# Designing a minibinder against ribosomal protein S17

A surface that mixes positive charges with nonpolar and aromatic side chains poses a double problem: a binder must cover the greasy groups while leaving the charges with water or a partner. The target here, 30S ribosomal protein S17 from a Candidatus Woesearchaeota archaeon, offers such a site across its loops and strands. Every structure below is computed, and every binding outcome is inferred from those predictions rather than measured.

Target sequence: MARLVWVIQTATKDKNKLKGRIKKYKRTEIAQFEVPFSSDFAIGDWVEVSEWGGTAGTRKATKIKKLK

Starting binder, 83 residues: SLSPAELARLARDILRGEFEESLREGTLSEAQLDANLQEVEDMFREMGFSPAERRVMNRAAREELVVLRAEYRRLARERRAAQ

Predicted structure:
């Protein structure tokens, strides 16, 4: 199981989606995310990834949950 | 804000997630369990939880570590017995 905690690095609203990058806490791993837009999410937020999607080699977090 | 119960649950979930990752990547020593606890407690501070909130969270994480260490030791014995 992968480590649960990520931090939002970038976030851009695109229509009804929020897109950007998240970085795994104390690791070099960076992943893309694309979720339904919510004003609850901002750069610097601590999140858990609830659902992954995308294709092999280009996975994307498709559901995130704010932790703090 | 989170209630004490919600804070404790969050702390336990996060620690358990670190334990499961350690098991997958290297179930080689109990020292990694202690290192995982320290990293999690550091993370709670970096996340901006208050000292009072962190006291609740750190206690819950330490209690969860006792459970996880027992589970680690049981699994290690089972692996040896299966050899």
């Amino acid at each position: 199981m992968a480590r649960l905690v990520w931090v939002i690095q970038t976030a851009t609203k695109d229509k009804n989606k929020l897109k950007g990058r998240i970085k795994k806490y104390k690791r070099t791993e960076i992943a893309q995310f694309e979720v339904p837009f919510s004003s609850d999410f901002a750069i610097g937020d601590w999140v858990e990834v609830s659902e992954w999607g995308g294709t092999a080699g280009t996975r994307k977090a498709t559901k995130i949950k704010k932790l703090k | 804000s989170l209630s004490p119960a919600e804070l404790a649950r969050l702390a336990r979930d996060i620690l358990r997630g670190e334990f499961e990752e350690s098991l997958r990547e290297g179930t080689l020593s109990e020292a990694q369990l202690d290192a995982n606890l320290q990293e999690v407690e550091d993370m709670f501070r970096e996340m901006g939880f208050s000292p009072a909130e962190r006291r609740v969270m750190n206690r819950a994480a330490r209690e969860e570590l006792v459970v996880l260490r027992a589970e680690y030791r049981r699994l290690a014995r089972e692996r040896r017995a299966a050899q």

Initially, the binder's first helix meets target Met1, Arg3 and Val5. Its second helix and the following loop cover target Val5, Tyr25, Lys26, Arg27, Trp46 and Lys68.

Trial 1. Changing binder leucine 2 to methionine gives a predicted gain. Neither side chain holds a steady target contact from this loop position. Elsewhere, target Arg3 trades its salt bridge with binder Glu21 for contact with binder Leu10 and Asp13, though how the replacement would cause this is unclear. Met2 is carried forward.

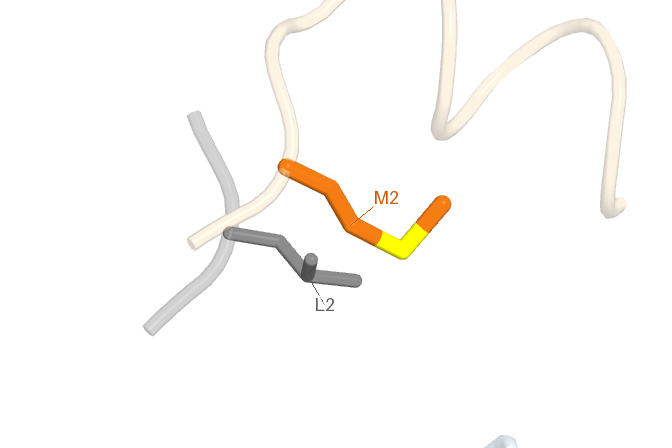
Binder leucine 2 (gray) to methionine (orange), with no target residue (blue in other close-ups) near enough to draw. Dashes in these pictures mark polar contacts in a single prediction; the description keeps to bonds found in a majority of the models.

Trial 2. Binder aspartate 13 to leucine and glutamate 46 to tyrosine, one in each helix, rank far worse than the best design so far. The binder shifts, and its Leu13 meets target Leu4, giving up the hydrogen bonds to target Met1 and Arg3 and the salt bridge to Arg3. Binder Tyr46 still lies against target Tyr25 and Trp46 but lacks the hydrogen bond to Tyr25. Either polar loss could matter.

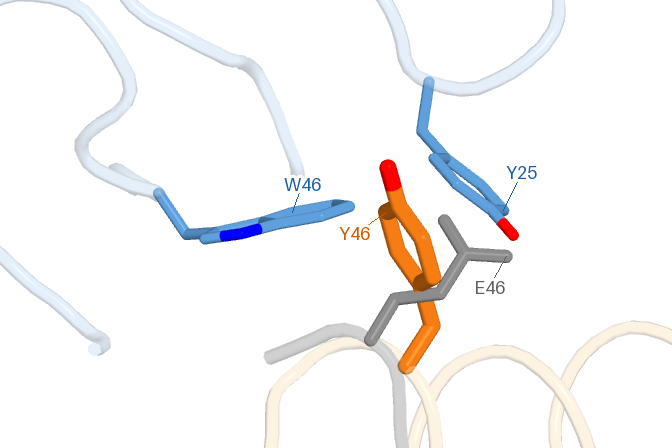
Binder glutamate 46 to tyrosine, beside target Tyr25 and Trp46.

Trial 3. With isoleucine 14 to phenylalanine and glutamate 20 to arginine in the binder's first helix, predicted affinity falls. The bulkier Phe14 keeps target Val5 and adds target Met1, while binder position 20 loses target Ala2. The binder also moves, breaking its Glu18 salt bridge to target Arg27. This trial cannot separate the two replacements.

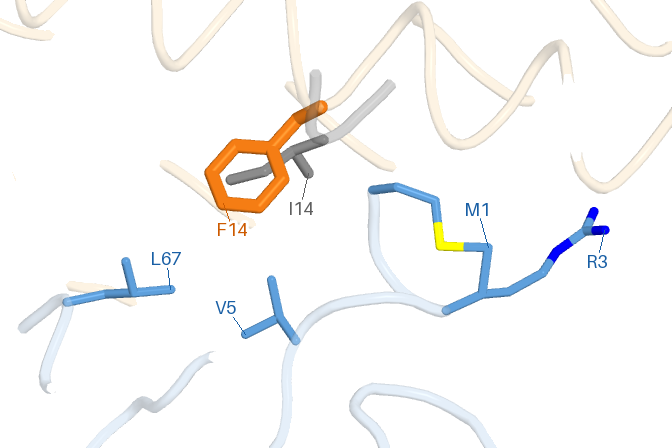
Binder isoleucine 14 to phenylalanine, with target Met1, Arg3, Val5 and Leu67.

Trial 4. Binder glycine 17 to tyrosine, in the first helix, makes the modelled interaction weaker. Glycine only grazes target Ala2, Arg3 and Leu4, whereas tyrosine rests on Ala2 and Leu4 and hydrogen-bonds to target Lys24. However, binder Leu10 loses target Arg3 and binder Glu46 loses target Trp46, suggesting that making room for the ring costs more than it returns.

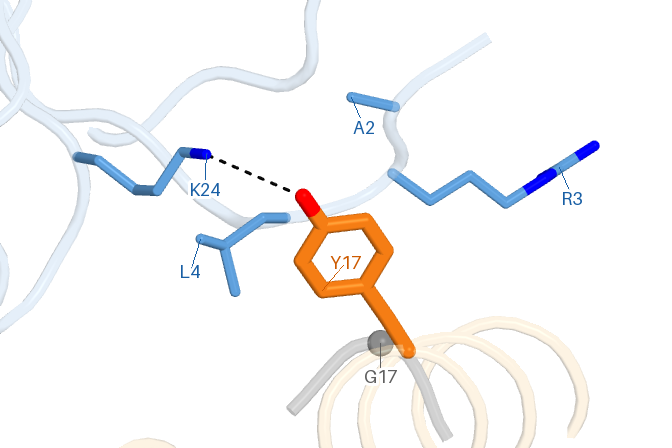
Binder glycine 17 to tyrosine, among target Ala2, Arg3, Leu4 and Lys24.

Trial 5. Changing binder phenylalanine 49 to leucine brings a large predicted loss. Phenylalanine, in the loop after the second helix, lies against target Lys68, while the leucine variant cannot be placed reliably. A flat ring may support lysine's long side chain better than a branched aliphatic group can.

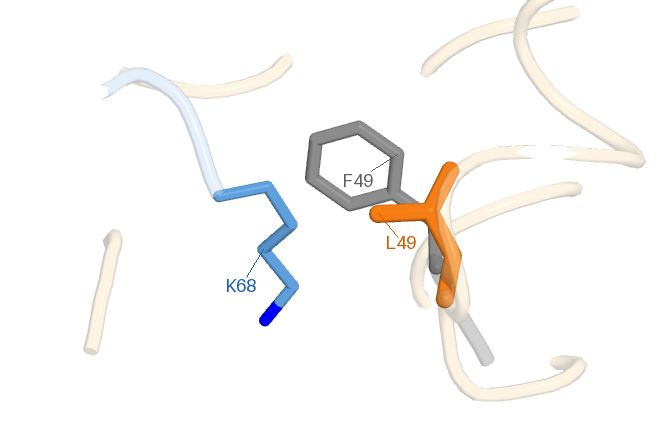
Binder phenylalanine 49 to leucine, beside target Lys68.

Trial 6. After binder aspartate 13 to tryptophan and methionine 47 to valine, the modelled interface deteriorates sharply. In the second helix, Val47 retains methionine's partners, target Trp46, Leu67 and Lys68. Binder Trp13 exchanges the polar bonds to target Met1 and Arg3 for contact with target Leu4 and Glu48, and the shifted binder's Ile14 leaves target Val5. As in trial 2, losing binder Asp13 is a plausible but unproven cause.

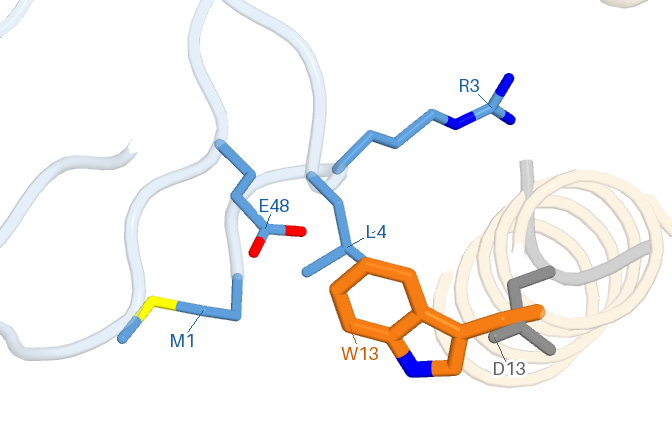
Binder aspartate 13 to tryptophan, with target Met1, Arg3, Leu4 and Glu48.

Trial 7. Binder leucine 10 to methionine, in the first helix, leaves predicted affinity about the same. The side chain switches from target Arg3 to target Leu67, and binder Glu39 and Met43 gain interactions with target Tyr25. The exchange appears to be even, and Leu10 stays.

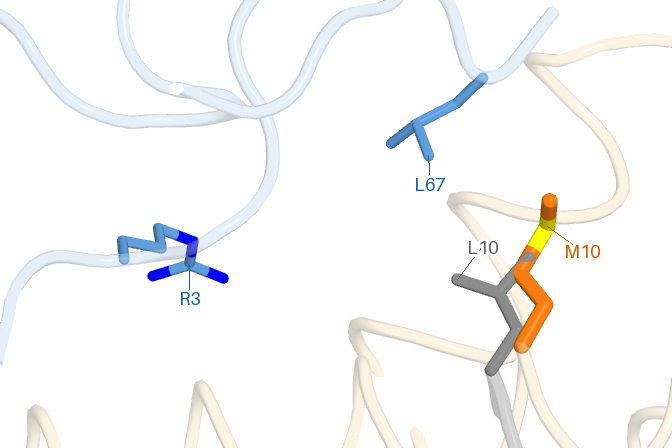
Binder leucine 10 to methionine, near target Arg3 and Leu67.

Trial 8. Together, binder glutamate 21 to valine and glycine 48 to glutamate rank far worse. In the first helix, Val21 touches target Leu4 and removes a negative charge near target Glu29, but forfeits the salt bridge to target Lys24. Binder loop position 48 only brushes target Lys68 either way. The missing bridge could be responsible, as could losing glycine's backbone freedom in the loop.

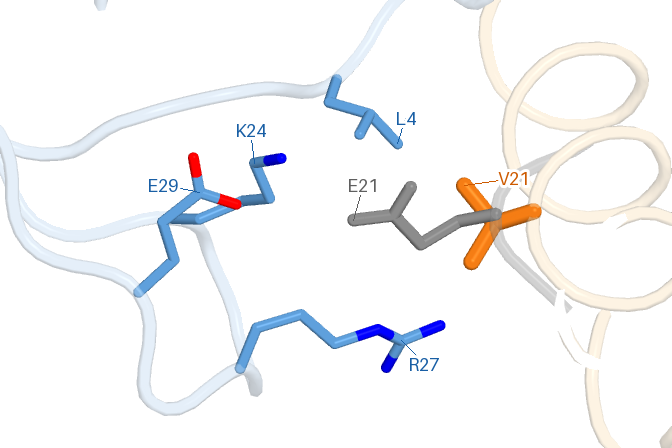
Binder glutamate 21 to valine, with target Leu4, Lys24, Arg27 and Glu29.

Trial 9. Binder glutamate 18 to proline with phenylalanine 49 to methionine produces a large predicted loss. The old residues respectively form a salt bridge with target Arg27 and rest on target Lys68; the new design has no dependable bound arrangement. Proline may distort the first helix, and trial 5 already suggests that removing the ring is costly.

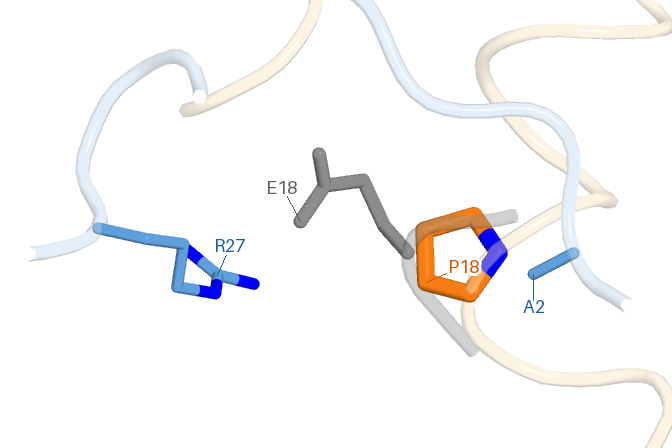
Binder glutamate 18 to proline, near target Ala2 and Arg27.

Trial 10. Binder glutamate 20 to arginine, now alone, ranks worse. Contact with target Ala2 gives way to a glancing approach to target Met1, and binder Leu10 loses target Arg3. An added positive charge may be unwelcome beside this basic site. The loss in trial 3 therefore need not come from binder Phe14.

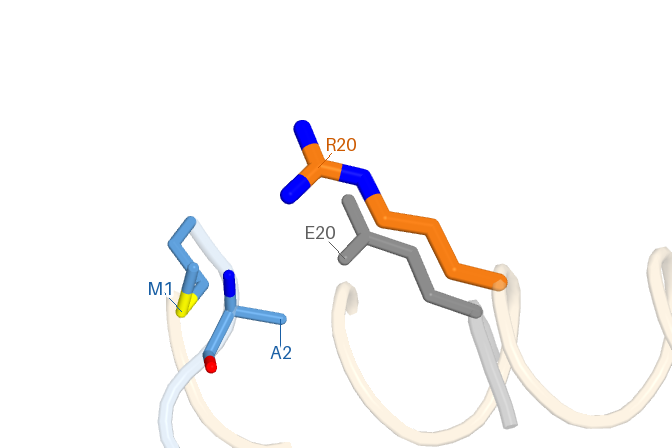
Binder glutamate 20 to arginine, beside target Met1 and Ala2.

Trial 11. Serine 22 to aspartate and glutamate 25 to arginine, in the binder's first helix, leave the ranking essentially unchanged. Binder position 22 still only skims target Arg27. Binder position 25 swaps its salt bridge from Arg27 to target Glu29, while binder Asp42 gains one with target Lys26. These gains may offset the new proximity of two arginines. Neither replacement is kept.

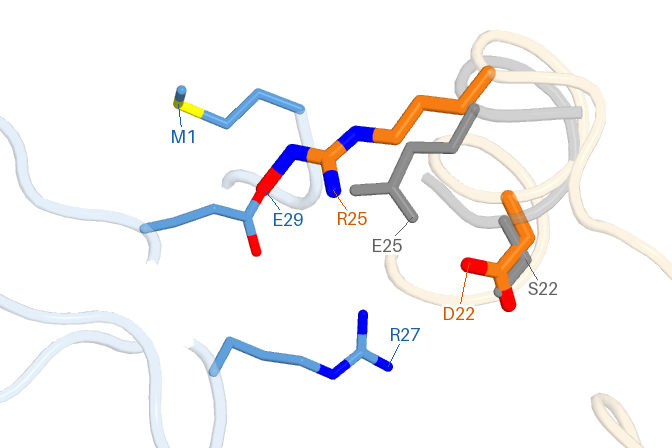
Binder serine 22 to aspartate and glutamate 25 to arginine, with the old binder overlaid on the new pose near target Met1, Arg27 and Glu29.

Trial 12. With binder leucine 10 to tyrosine and methionine 43 to phenylalanine, predicted affinity falls steeply. Beforehand, Leu10 meets target Arg3, and Met43 in the second helix contacts target Val5 and Tyr25. Afterwards, no trustworthy complex emerges. Either rigid ring might crowd the interface, but there are no reliable contacts to confirm this.

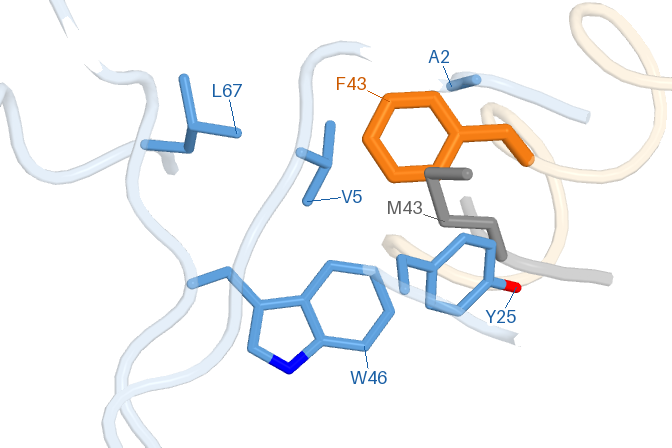
Binder methionine 43 to phenylalanine, among target Ala2, Val5, Tyr25, Trp46 and Leu67.

Trial 13. Binder glutamate 21 to proline and glutamate 46 to methionine weaken the modelled interaction. The binder moves, and its Pro21 just reaches target Ala2, with no salt bridge to target Lys24. Binder Met46 keeps target Trp46 but loses target Tyr25, hydrogen bond included. Both polar losses, and proline's strain on a helix, could contribute.

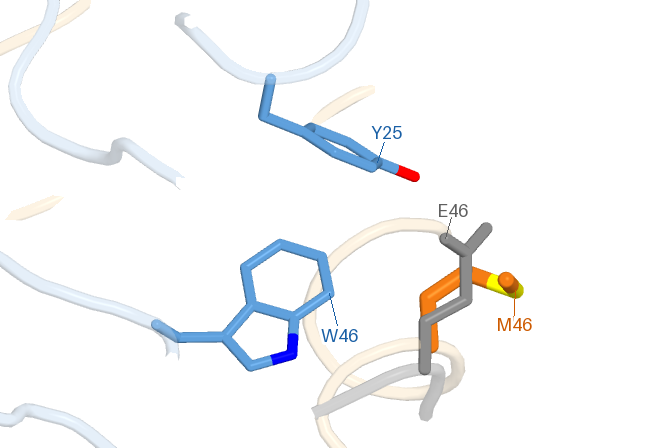
Binder glutamate 46 to methionine, beside target Tyr25 and Trp46.

Trial 14. Changing binder glycine 17 to alanine and methionine 47 to glutamine gives a predicted loss. In a shifted pose, Ala17 meets target Tyr25 instead of the target's N-terminal segment. Binder Gln47 hydrogen-bonds to the backbone of target Gly44 and Trp46 but abandons target Leu67 and Lys68. The new bonds apparently fail to repay the rearrangement, which also separates binder Asp13 from its resting place on target Arg3.

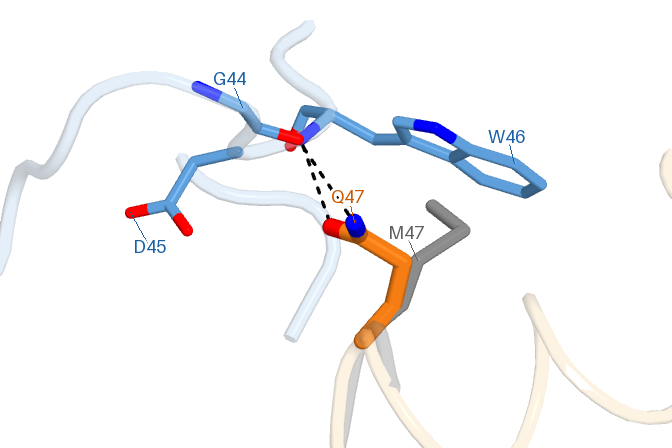
Binder methionine 47 to glutamine, with the old binder overlaid on the new pose near target Gly44, Asp45 and Trp46.

Trial 15. Binder leucine 10 to valine ranks worse. Leucine reaches target Arg3, but valine finds no lasting partner. Since methionine is tolerated here, the likely problem is valine's shorter reach, or its branching next to the backbone, which suits helices poorly.

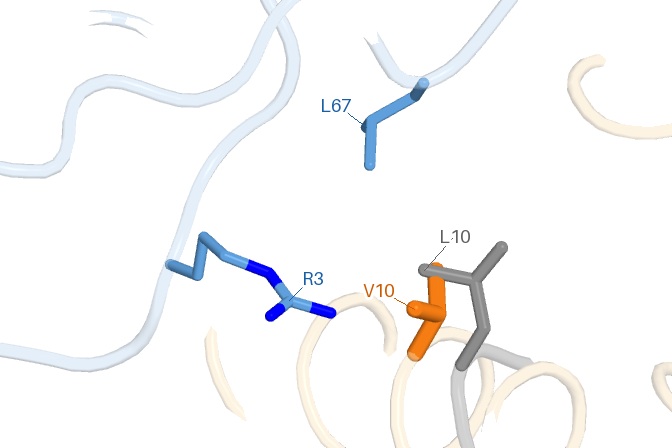
Binder leucine 10 to valine, near target Arg3 and Leu67.

Trial 16. With binder arginine 16 to tyrosine, in the first helix, the modelled interface deteriorates. Arginine leans on target Ala2, whereas tyrosine makes no persistent contact. Binder Leu10 also loses target Arg3, and binder Glu21 its bridge to target Lys24, so the flexible arginine may help seat this helix.

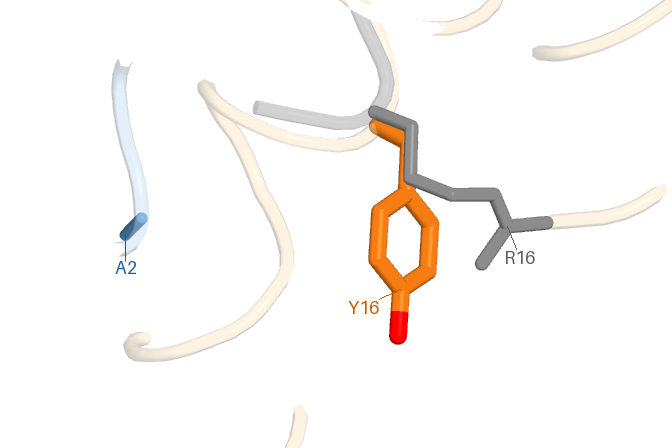
Binder arginine 16 to tyrosine, beside target Ala2.

Trial 17. Glutamate 18 to leucine and arginine 24 to glutamate, in the binder's first helix, bring a large predicted gain. Leu18 gives up a salt bridge to target Arg27 and only lightly touches that residue and target Leu4, but binder Glu21 takes over the bridge and binder Glu39 gains target Tyr25. Binder Glu24 has no steady contact, yet it removes a positive charge near target Lys24. Relieved repulsion is a plausible explanation, although neither replacement is tested alone. Both are carried forward.

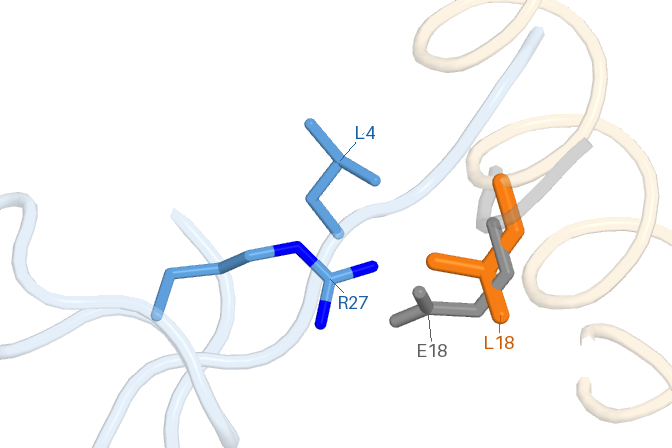
Binder glutamate 18 to leucine, with target Leu4 and Arg27.

Trial 18. Binder glutamate 46 to aspartate ranks about level with the best design so far. The shorter acid preserves the hydrogen bond to target Tyr25 and the contacts with target Tyr25 and Trp46, suggesting that the carboxylate matters more than chain length. Glu46 stays.

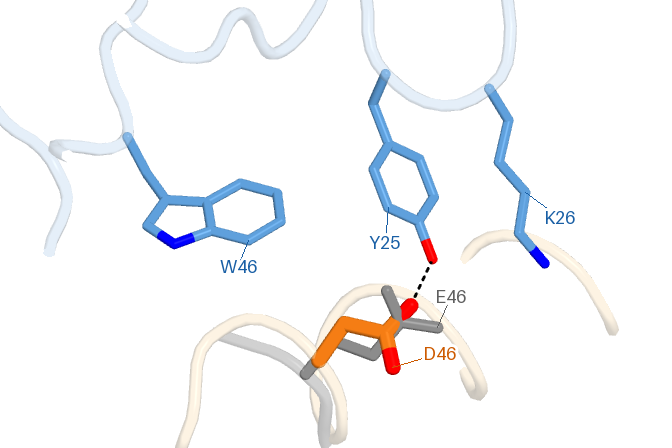
Binder glutamate 46 to aspartate, with target Tyr25, Lys26 and Trp46.

Trial 19. Binder methionine 43 to isoleucine makes the modelled interaction much weaker. Methionine spans target Val5 and Tyr25, while isoleucine reaches only Tyr25, and binder Glu39 loses its own contact with that ring. Being nonpolar seems insufficient here without methionine's length and flexibility.

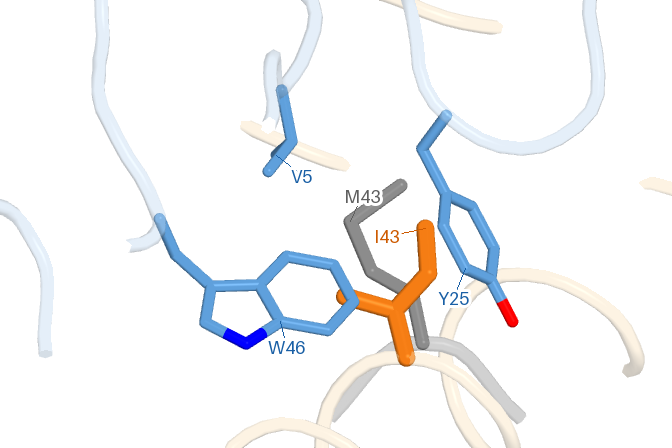
Binder methionine 43 to isoleucine, among target Val5, Tyr25 and Trp46.

The best design overall comes from trial 17 and carries leucine 2 to methionine, glutamate 18 to leucine and arginine 24 to glutamate. It ranks far better than the start, and its interface is predicted with confidence.

Final binder: SMSPAELARLARDILRGLFEESLEEGTLSEAQLDANLQEVEDMFREMGFSPAERRVMNRAAREELVVLRAEYRRLARERRAAQ

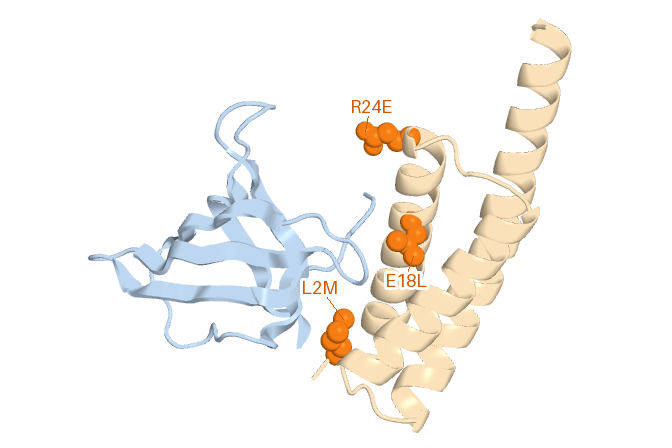
The final complex, with the target pale blue, the binder pale orange and side chains that differ from the start as orange spheres.

For this target, the predictions favor nonpolar contacts bordered by acids. Binder Ile14 and a long, flexible Met43 cover target Val5, with Met43 also reaching target Tyr25. Binder Met47 lies across target Trp46, Leu67 and Lys68, and an aromatic binder Phe49 rests on that lysine. Single replacements give the strongest support for Met43 and Phe49, while binder position 10 accepts leucine or methionine.

Among the acids, binder Asp13 pairs with target Arg3, binder Glu21 with target Lys24 and Arg27, binder Glu39 with target Arg27, and binder Asp42 with target Lys26. The first two are changed only alongside other replacements, and the others are untested. Either acid at binder position 46 can hydrogen-bond to target Tyr25.

The predictions also favor binder Leu18 and Glu24 as a pair, along with keeping Arg16 and Gly17. They disfavor arginine at binder position 20, branching next to the backbone at positions 10 and 43 and, less certainly, proline in the first helix. Added bulk deserves caution even when it makes new contacts, because it can displace those already in place.